# Editing a minibinder against an archaeal nascent polypeptide-associated complex protein

A tyrosine stands out among the aliphatic and polar residues of one β-strand in the target, an archaeal nascent polypeptide-associated complex protein. The binder is a 64-residue miniprotein.

Target sequence: MPSISPRKMRRLQDRMLKKMGLAMEELSDVDKVIILTSSKRIEILNPTVTKFVLQQGQDIYQVIGTTKIEEIEEVEEIEIPEEDIMLVSQQVGCDYETAKKALESTGGDIAQAILLLKRRPV

Starting binder sequence: SNIFVYIFIDPNPPFPYIPTPEEQEELRKAKTPVEQLRIALKYILENTEYKDHPLVKELYEKLQ

Predicted starting complex, target first:
């Protein structure tokens, strides 16, 4: 038996969606979608993006694609917690500004900052 | 090879849905965006903190 053509399938879907009070729009030309949370950056590459519009003023975005997830480190925000500065200062026996500069230069990495300061010529 | 689906219902907070390998296979078989949405809502209702969300339940019932 021949299957339903793609064009006829789309018309059936549009009629069903309309009866449910749902509209569908495919968003073309989307290169990627980026989701930022407090702790991670999620990239969805070459996505298929479909918007569903509900009658009650609500939109649903369906994003399907391959994902690249990266953790957001504290240093990338260029804000170093006071407790980390104090920890480095305590461990190395240096002043606050010296510990802060070491952490800034290592991207907020406490272990690397301690190693940097312990290997410095006096 | 991993497929991720994110469903956002404005103005509510987004529903991050990260499918398991089994759910990814079901999503790959789906030929239409509407069927993909139905599958995603099913798994949100079964497997996330949003399983009692009234908008998700109502929409899933309508797509049956």
């Amino acid at each position: 038996m021949p299957s339903i053509s793609p064009r006829k399938m789309r018309r059936l879907q549009d009629r069903m969606l309309k009866k449910m009070g749902l509209a569908m729009e495919e968003l073309s030309d989307v290169d990627k979608v980026i989701i930022l949370t407090s702790s991670k950056r999620i990239e969805i590459l070459n996505p298929t993006v479909t918007k569903f519009v509900l009658q009650q003023g609500q939109d649903i975005y369906q994003v399907i694609g391959t994902t690249k997830i990266e953790e957001i480190e504290e240093v990338e925000e260029i804000e170093i917690p006071e407790e980390d500065i104090m920890l480095v200062s305590q461990q190395v026996g240096c002043d606050y500004e010296t510990a802060k500069k070491a952490l800034e230069s290592t991207g907020g990495d406490i272990a690397q900052a301690i190693l940097l300061l312990k290997r410095r010529p006096v | 090879s991993n497929i991720f689906v994110y469903i956002f219902i404005d103005p509510n907070p987004p529903f991050p849905y990260i499918p398991t390998p089994e759910e990814q296979e079901e999503l790959r078989k789906a030929k239409t965006p509407v069927e993909q949405l139905r599958i995603a809502l099913k798994y949100i209702l079964e497997n996330t903190e949003y399983k009692d969300h009234p908008l998700v339940k109502e929409l899933y019932e309508k797509l049956q």

Nothing here is measured in a laboratory: all structures and outcomes come from computational prediction. Each design is made from, and compared with, the best design so far. The starting binder has no reliably modelled position on the target.

## Leucine 37 to isoleucine and leucine 55 to tyrosine

With leucine 37 to isoleucine and leucine 55 to tyrosine, predicted binding worsens. The edits add a β-branched side chain to the binder's second helix and an aromatic ring to its third. Neither version docks convincingly, so contacts cannot explain the decline. Both edits are dropped.

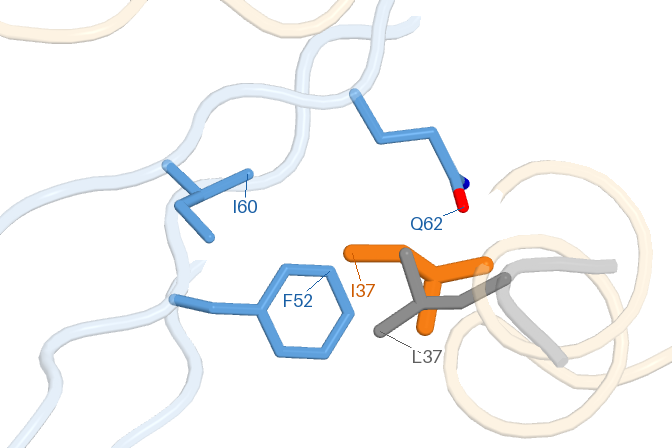
Leucine 37 to isoleucine with target Phe52, Ile60 and Gln62; in the close-ups, the old side chain is gray, the new one orange and target residues blue. Each close-up shows one of several predicted models, with close polar atoms joined by dashes; the description keeps to bonds found in a majority of the models.

## Valine 5 to alanine and leucine 55 to methionine

Next come valine 5 to alanine and leucine 55 to methionine, which leave predicted binding about the same. One shortens a side chain in the binder's first strand, and the other makes a third-helix side chain more flexible. Placement remains uncertain, and neither is kept.

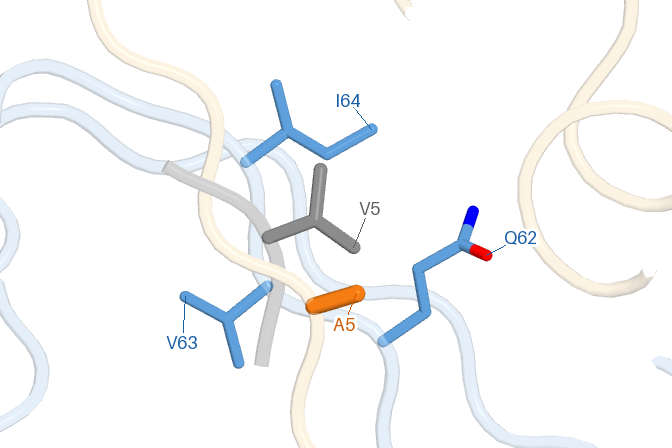
Valine 5 to alanine, with target Gln62, Val63 and Ile64.

## Phenylalanine 4 to tyrosine

With phenylalanine 4 to tyrosine, engagement with the target is predicted to hold steady. The edit adds a hydroxyl to a ring in the first strand, but there is still no dependable pose in which to assign it a partner. The starting binder remains the best design so far.

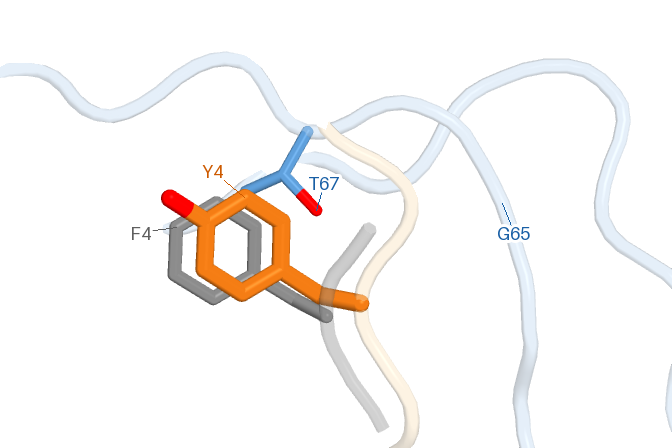
Phenylalanine 4 to tyrosine, with target Gly65 and Thr67.

## Asparagine 2 to aspartate and isoleucine 9 to leucine

For asparagine 2 to aspartate with isoleucine 9 to leucine, the predicted verdict is little change. Contacts can now be described: Asp2, in the opening loop, grazes target Gly65 and Thr66, while Leu9, in the first strand, rests on target Ile60. They bring no clear advantage, and the pair is set aside.

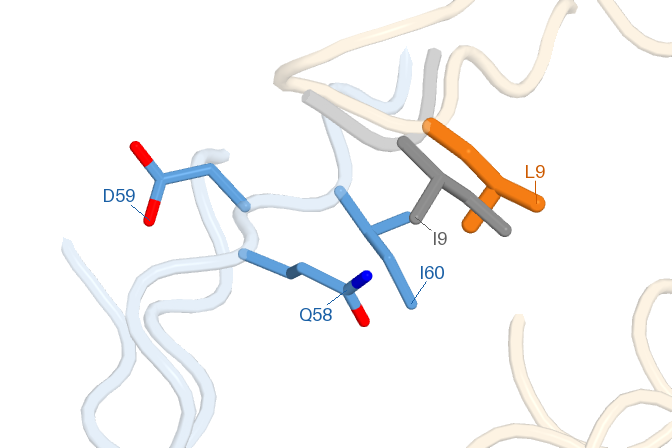
Isoleucine 9 to leucine, with target Gln58, Asp59 and Ile60.

## Leucine 63 to phenylalanine

Leucine 63 to phenylalanine, in the third helix, helps predicted binding. Where the leucine version has no settled pose, Phe63 lies against Met16 and Met20 on a target helix. Flexible, sulfur-containing methionine side chains fit well around aromatic rings, so the phenylalanine plausibly anchors this end of the binder. The edit is carried forward.

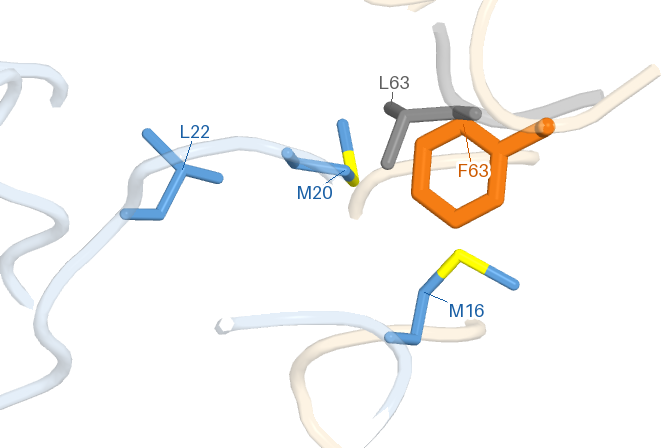
Leucine 63 to phenylalanine, with target Met16, Met20 and Leu22.

## Asparagine 12 to leucine and valine 34 to tyrosine

The design with asparagine 12 to leucine and valine 34 to tyrosine is predicted to engage the target more weakly. Binder Asn12, in a loop, has no consistent partner. Val34, in the second helix, nestles against target Gln13, Met16 and Leu17, with a backbone hydrogen bond to Gln13. After the edits, the pose becomes unreliable. Tyrosine may be too large for this spot, although the loop edit could contribute. Both are discarded.

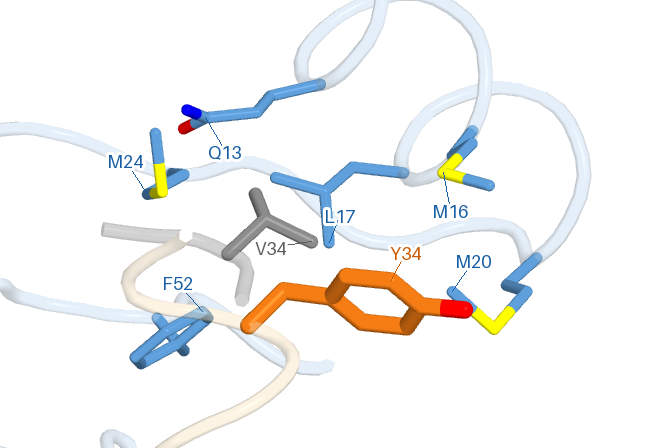
Valine 34 to tyrosine, with target Gln13, Met16, Leu17, Met20, Met24 and Phe52.

## Threonine 32 to tyrosine

For threonine 32 to tyrosine, predicted binding is steady. Both side chains lie against target Met9 and Gln13 from the loop before the second helix, so the larger ring finds no new partner. Elsewhere, binder Tyr6 gains target Ile42 while binder Lys31 loses target Met9. Threonine stays.

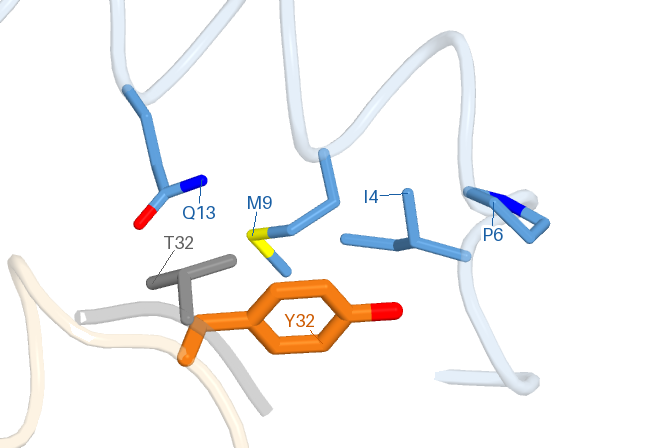
Threonine 32 to tyrosine, with target Ile4, Pro6, Met9 and Gln13.

## Leucine 55 to serine

Leucine 55 to serine hurts predicted binding. The leucine packs against target Leu54, whereas serine hydrogen-bonds to target Gln56 and Gln58. Binder Leu59 also picks up target Leu22, and binder Lys62 loses a backbone hydrogen bond to target Lys19. The new polar contacts, which must compete with water, probably do not repay these losses. Leucine is retained.

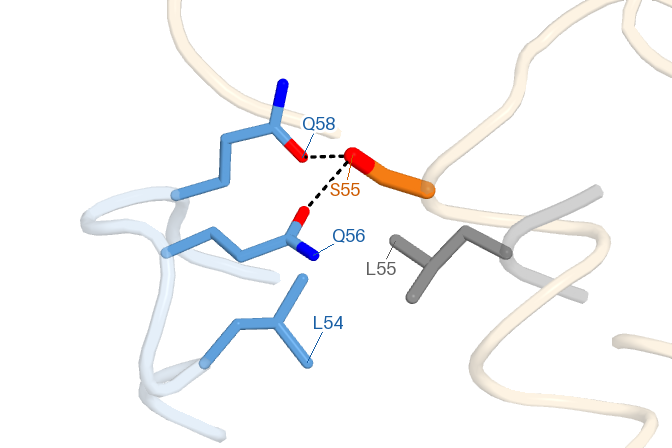
Leucine 55 to serine, with target Leu54, Gln56 and Gln58.

## Glutamine 36 to arginine

With glutamine 36 to arginine, predicted engagement strengthens. In the second helix, Gln36 hydrogen-bonds to target Gln62 and touches Ile64. Arginine preserves both contacts and also packs against Gln62, although binder Leu37 loses its backbone hydrogen bond to that residue. The longer side chain may help by covering more surface while still donating a hydrogen bond. Arg36 joins Phe63 in the best design so far.

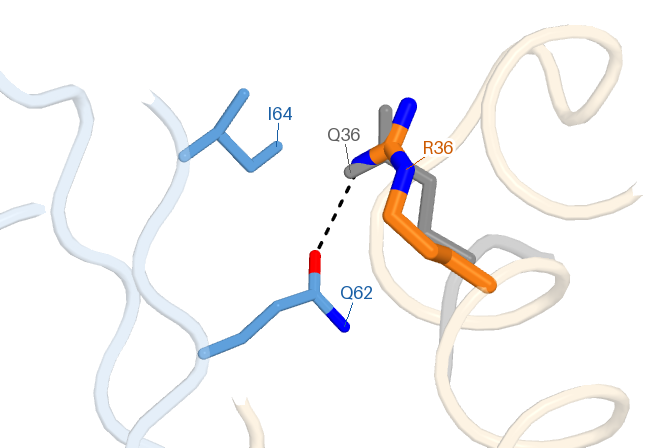
Glutamine 36 to arginine, with target Gln62 and Ile64.

## Phenylalanine 8 to tyrosine

The predicted verdict on phenylalanine 8 to tyrosine is much weaker binding. Binder Phe8 sits against target Ile35, Tyr61 and Val63, and its backbone pairs with Tyr61 as in a β-sheet. The tyrosine version cannot be placed with confidence. Its hydroxyl would likely be crowded or stripped of water in this largely nonpolar patch. Phe8 stays.

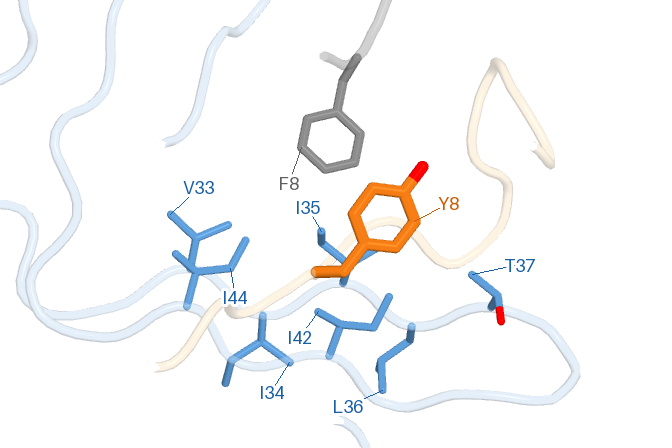
Phenylalanine 8 to tyrosine, with the variant laid onto the earlier design's pose beside target Val33, Ile34, Ile35, Leu36, Thr37, Ile42 and Ile44.

## Lysine 31 to arginine and lysine 62 to arginine

Lysine 31 to arginine and lysine 62 to arginine together make little difference to predicted binding. In its loop, Lys31 has no regular partner, while Arg31 reaches target Met9 and hydrogen-bonds to the backbone of Met1. In the third helix, Arg62 retains the lysine's packing on target Met20 and its hydrogen bond to that backbone, but loses the bond to Lys19. Gains and losses may cancel, and neither edit is adopted.

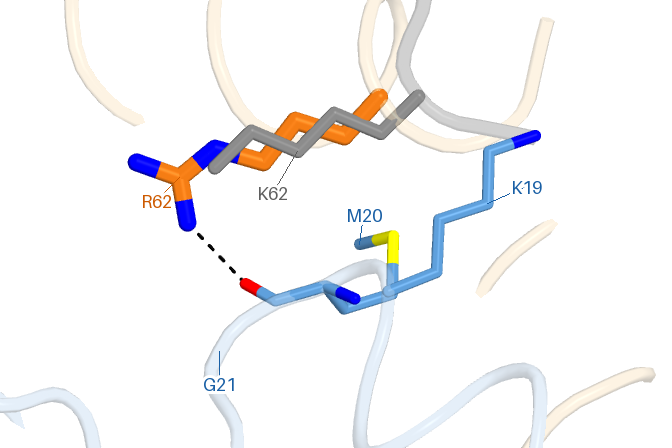
Lysine 62 to arginine, with target Lys19, Met20 and Gly21.

## Tyrosine 6 to phenylalanine and isoleucine 9 to tryptophan

Combining tyrosine 6 to phenylalanine with isoleucine 9 to tryptophan increases predicted engagement. Binder Tyr6 touches target Ile35 and Ile44, hydrogen-bonds to Thr67 and pairs its backbone with Val63. Phe6 instead pairs with Tyr61 and contacts Ile35, Tyr61 and Val63, the role previously held by Phe8. The binder strand has evidently slid by two residues, and Asn2 replaces Phe4 as the backbone partner of target Gly65.

Binder Ile9 packs on target Ile60, whereas Trp9 only brushes Gly57 and Gln58. A ring without a hydroxyl may suit the nonpolar patch, but neither edit is tested alone. Both are carried forward.

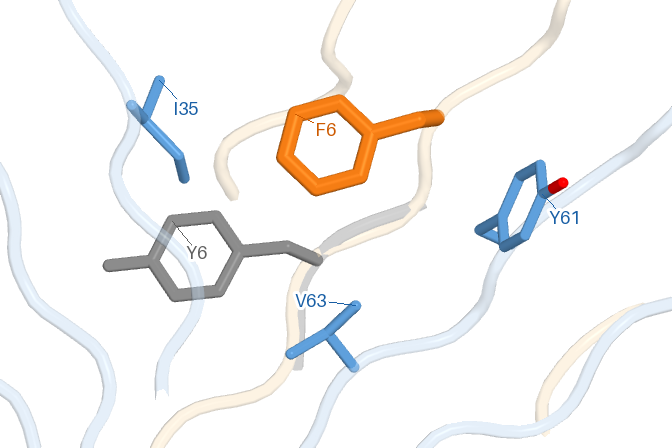
Tyrosine 6 to phenylalanine, with the old binder laid onto the new pose beside target Ile35, Tyr61 and Val63.

## Proline 16 to valine

For proline 16 to valine, predicted binding stays about level. In the binder's second strand, proline has no lasting contact, while valine reaches target Ile35. The first strand also adjusts, with Ile3 taking over from Asn2 in pairing with target Gly65. These changes yield no clear gain, and the edit is not kept.

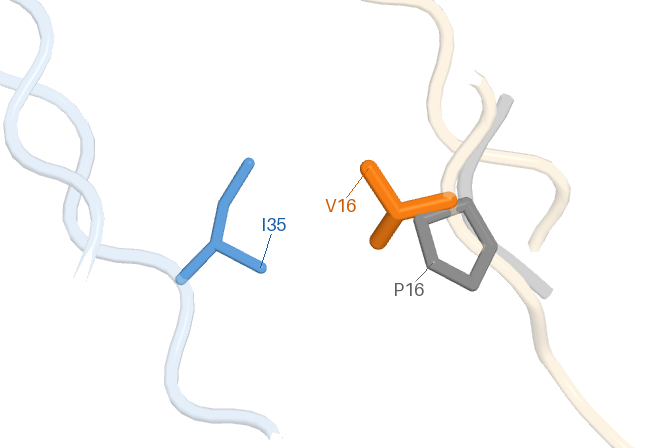
Proline 16 to valine, with target Ile35.

## Isoleucine 3 to asparagine

Isoleucine 3 to asparagine sharply reduces predicted binding. Binder Ile3 packs against target Ile64, and the asparagine version has no trustworthy pose. In this alignment of the strand, a polar amide probably cannot replace the hydrophobic contact. The best design so far is unchanged.

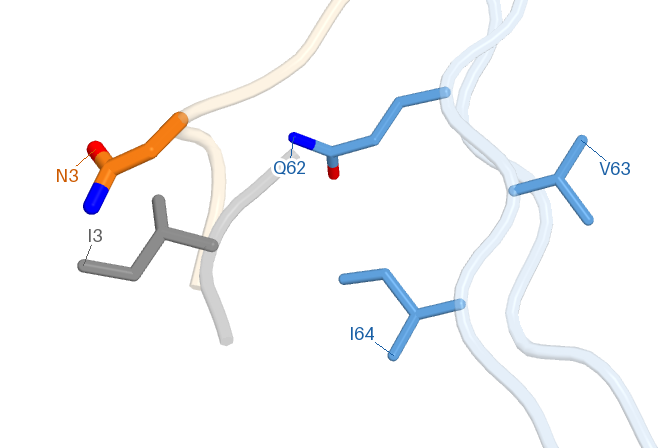
Isoleucine 3 to asparagine, with target Gln62, Val63 and Ile64.

## Isoleucine 3 to asparagine and proline 16 to valine

With isoleucine 3 to asparagine and proline 16 to valine together, predicted engagement rises. Val16 again reaches target Ile35. Position 3 no longer packs on target Ile64 and instead pairs its backbone with Gly65, while binder Asn2 and Phe4 take up Ile64.

Neither edit helps alone, so the benefit belongs to the combination. Valine seems to favor a one-residue shift of the first strand, which would free position 3 from its hydrophobic role. Why asparagine then outperforms isoleucine is not evident from the contacts. Both edits are kept.

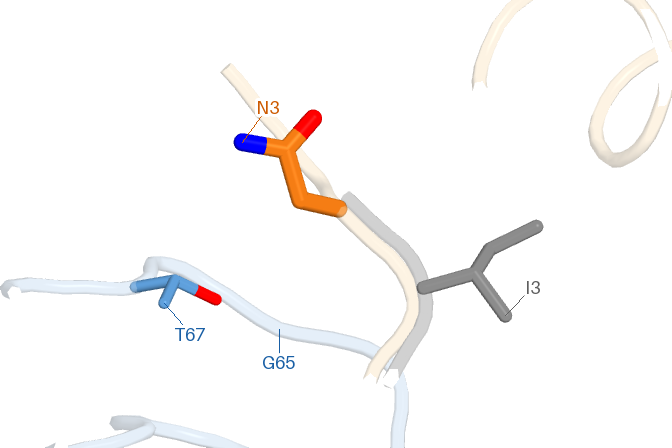
Isoleucine 3 to asparagine, with the old binder laid onto the new pose beside target Gly65 and Thr67.

## Leucine 37 to isoleucine and lysine 62 to methionine

For leucine 37 to isoleucine with lysine 62 to methionine, predicted binding is far worse. Ile37 keeps the leucine's partners, target Phe52 and Ile60. Met62 stays against target Met20 and adds Leu22, but lacks the lysine's hydrogen bond to the Met20 backbone. Among other shifts, binder Pro33 trades target Thr50 for Phe52 and loses its backbone hydrogen bond to Gln62.

The lost bonds may matter, as may isoleucine's poorer fit in helices. Ile37 appears in two designs that decline, but never alone, so the cause is unresolved. Both edits are dropped.

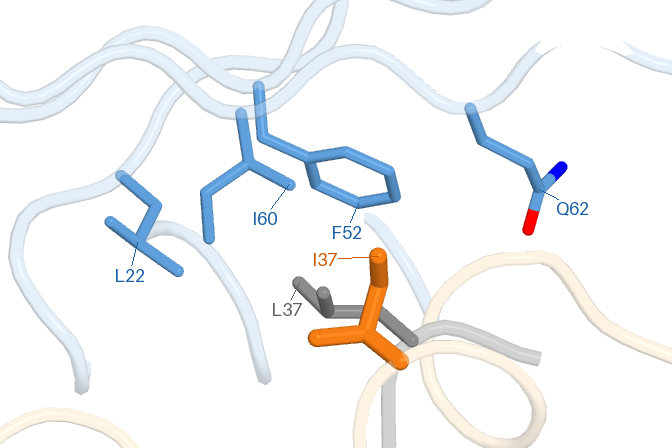
Leucine 37 to isoleucine, with target Leu22, Phe52, Ile60 and Gln62.

## The best design

The best design overall carries Asn3, Phe6, Trp9, Val16, Arg36 and Phe63. Its modelled interface is confident, and its predicted binding is far better than that of the starting binder.

Final binder sequence: SNNFVFIFWDPNPPFVYIPTPEEQEELRKAKTPVERLRIALKYILENTEYKDHPLVKELYEKFQ

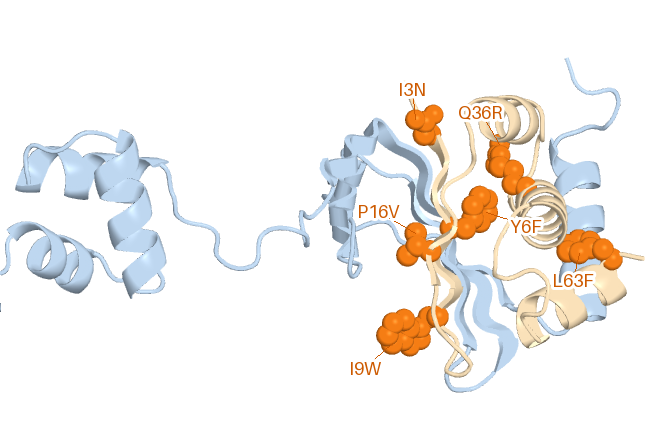
The whole final complex, with the target in pale blue, the binder in pale orange and side chains that differ from the start as orange spheres.

## What this target wants from a binder

The predictions favor a binder strand that extends the target's sheet. In the final model, binder Asn3, Val5, Ile7 and Trp9 pair through their backbones with target Gly65, Val63, Tyr61 and Asp59. Nonpolar side chains suit the flanking surfaces: binder Val5 meets target Ile44, Ile7 and Val16 meet Ile35, Phe4 meets Ile64, and Phe8 meets Ile60. Because the strand can slide, a position's needs depend on its alignment and on accompanying edits.

On the target's methionine-rich helix, the predictions favor an aromatic ring at binder position 63, against Met16 and Met20. They also support keeping compact Val34 beside target Gln13, Met16 and Leu17, and a hydrogen-bond donor such as lysine or arginine at binder position 62 for the Met20 backbone. Against the target's sheet, they favor binder Arg36 along Gln62 and retain Leu37 on Phe52 and Ile60.

The predictions argue against a hydroxyl on a ring facing target Ile35, Tyr61 and Val63, against serine at binder position 55, and against binder Asn3 without Val16. Tyrosine at binder position 34, isoleucine at 37 and methionine at 62 also warrant caution, although each is tested only alongside another edit.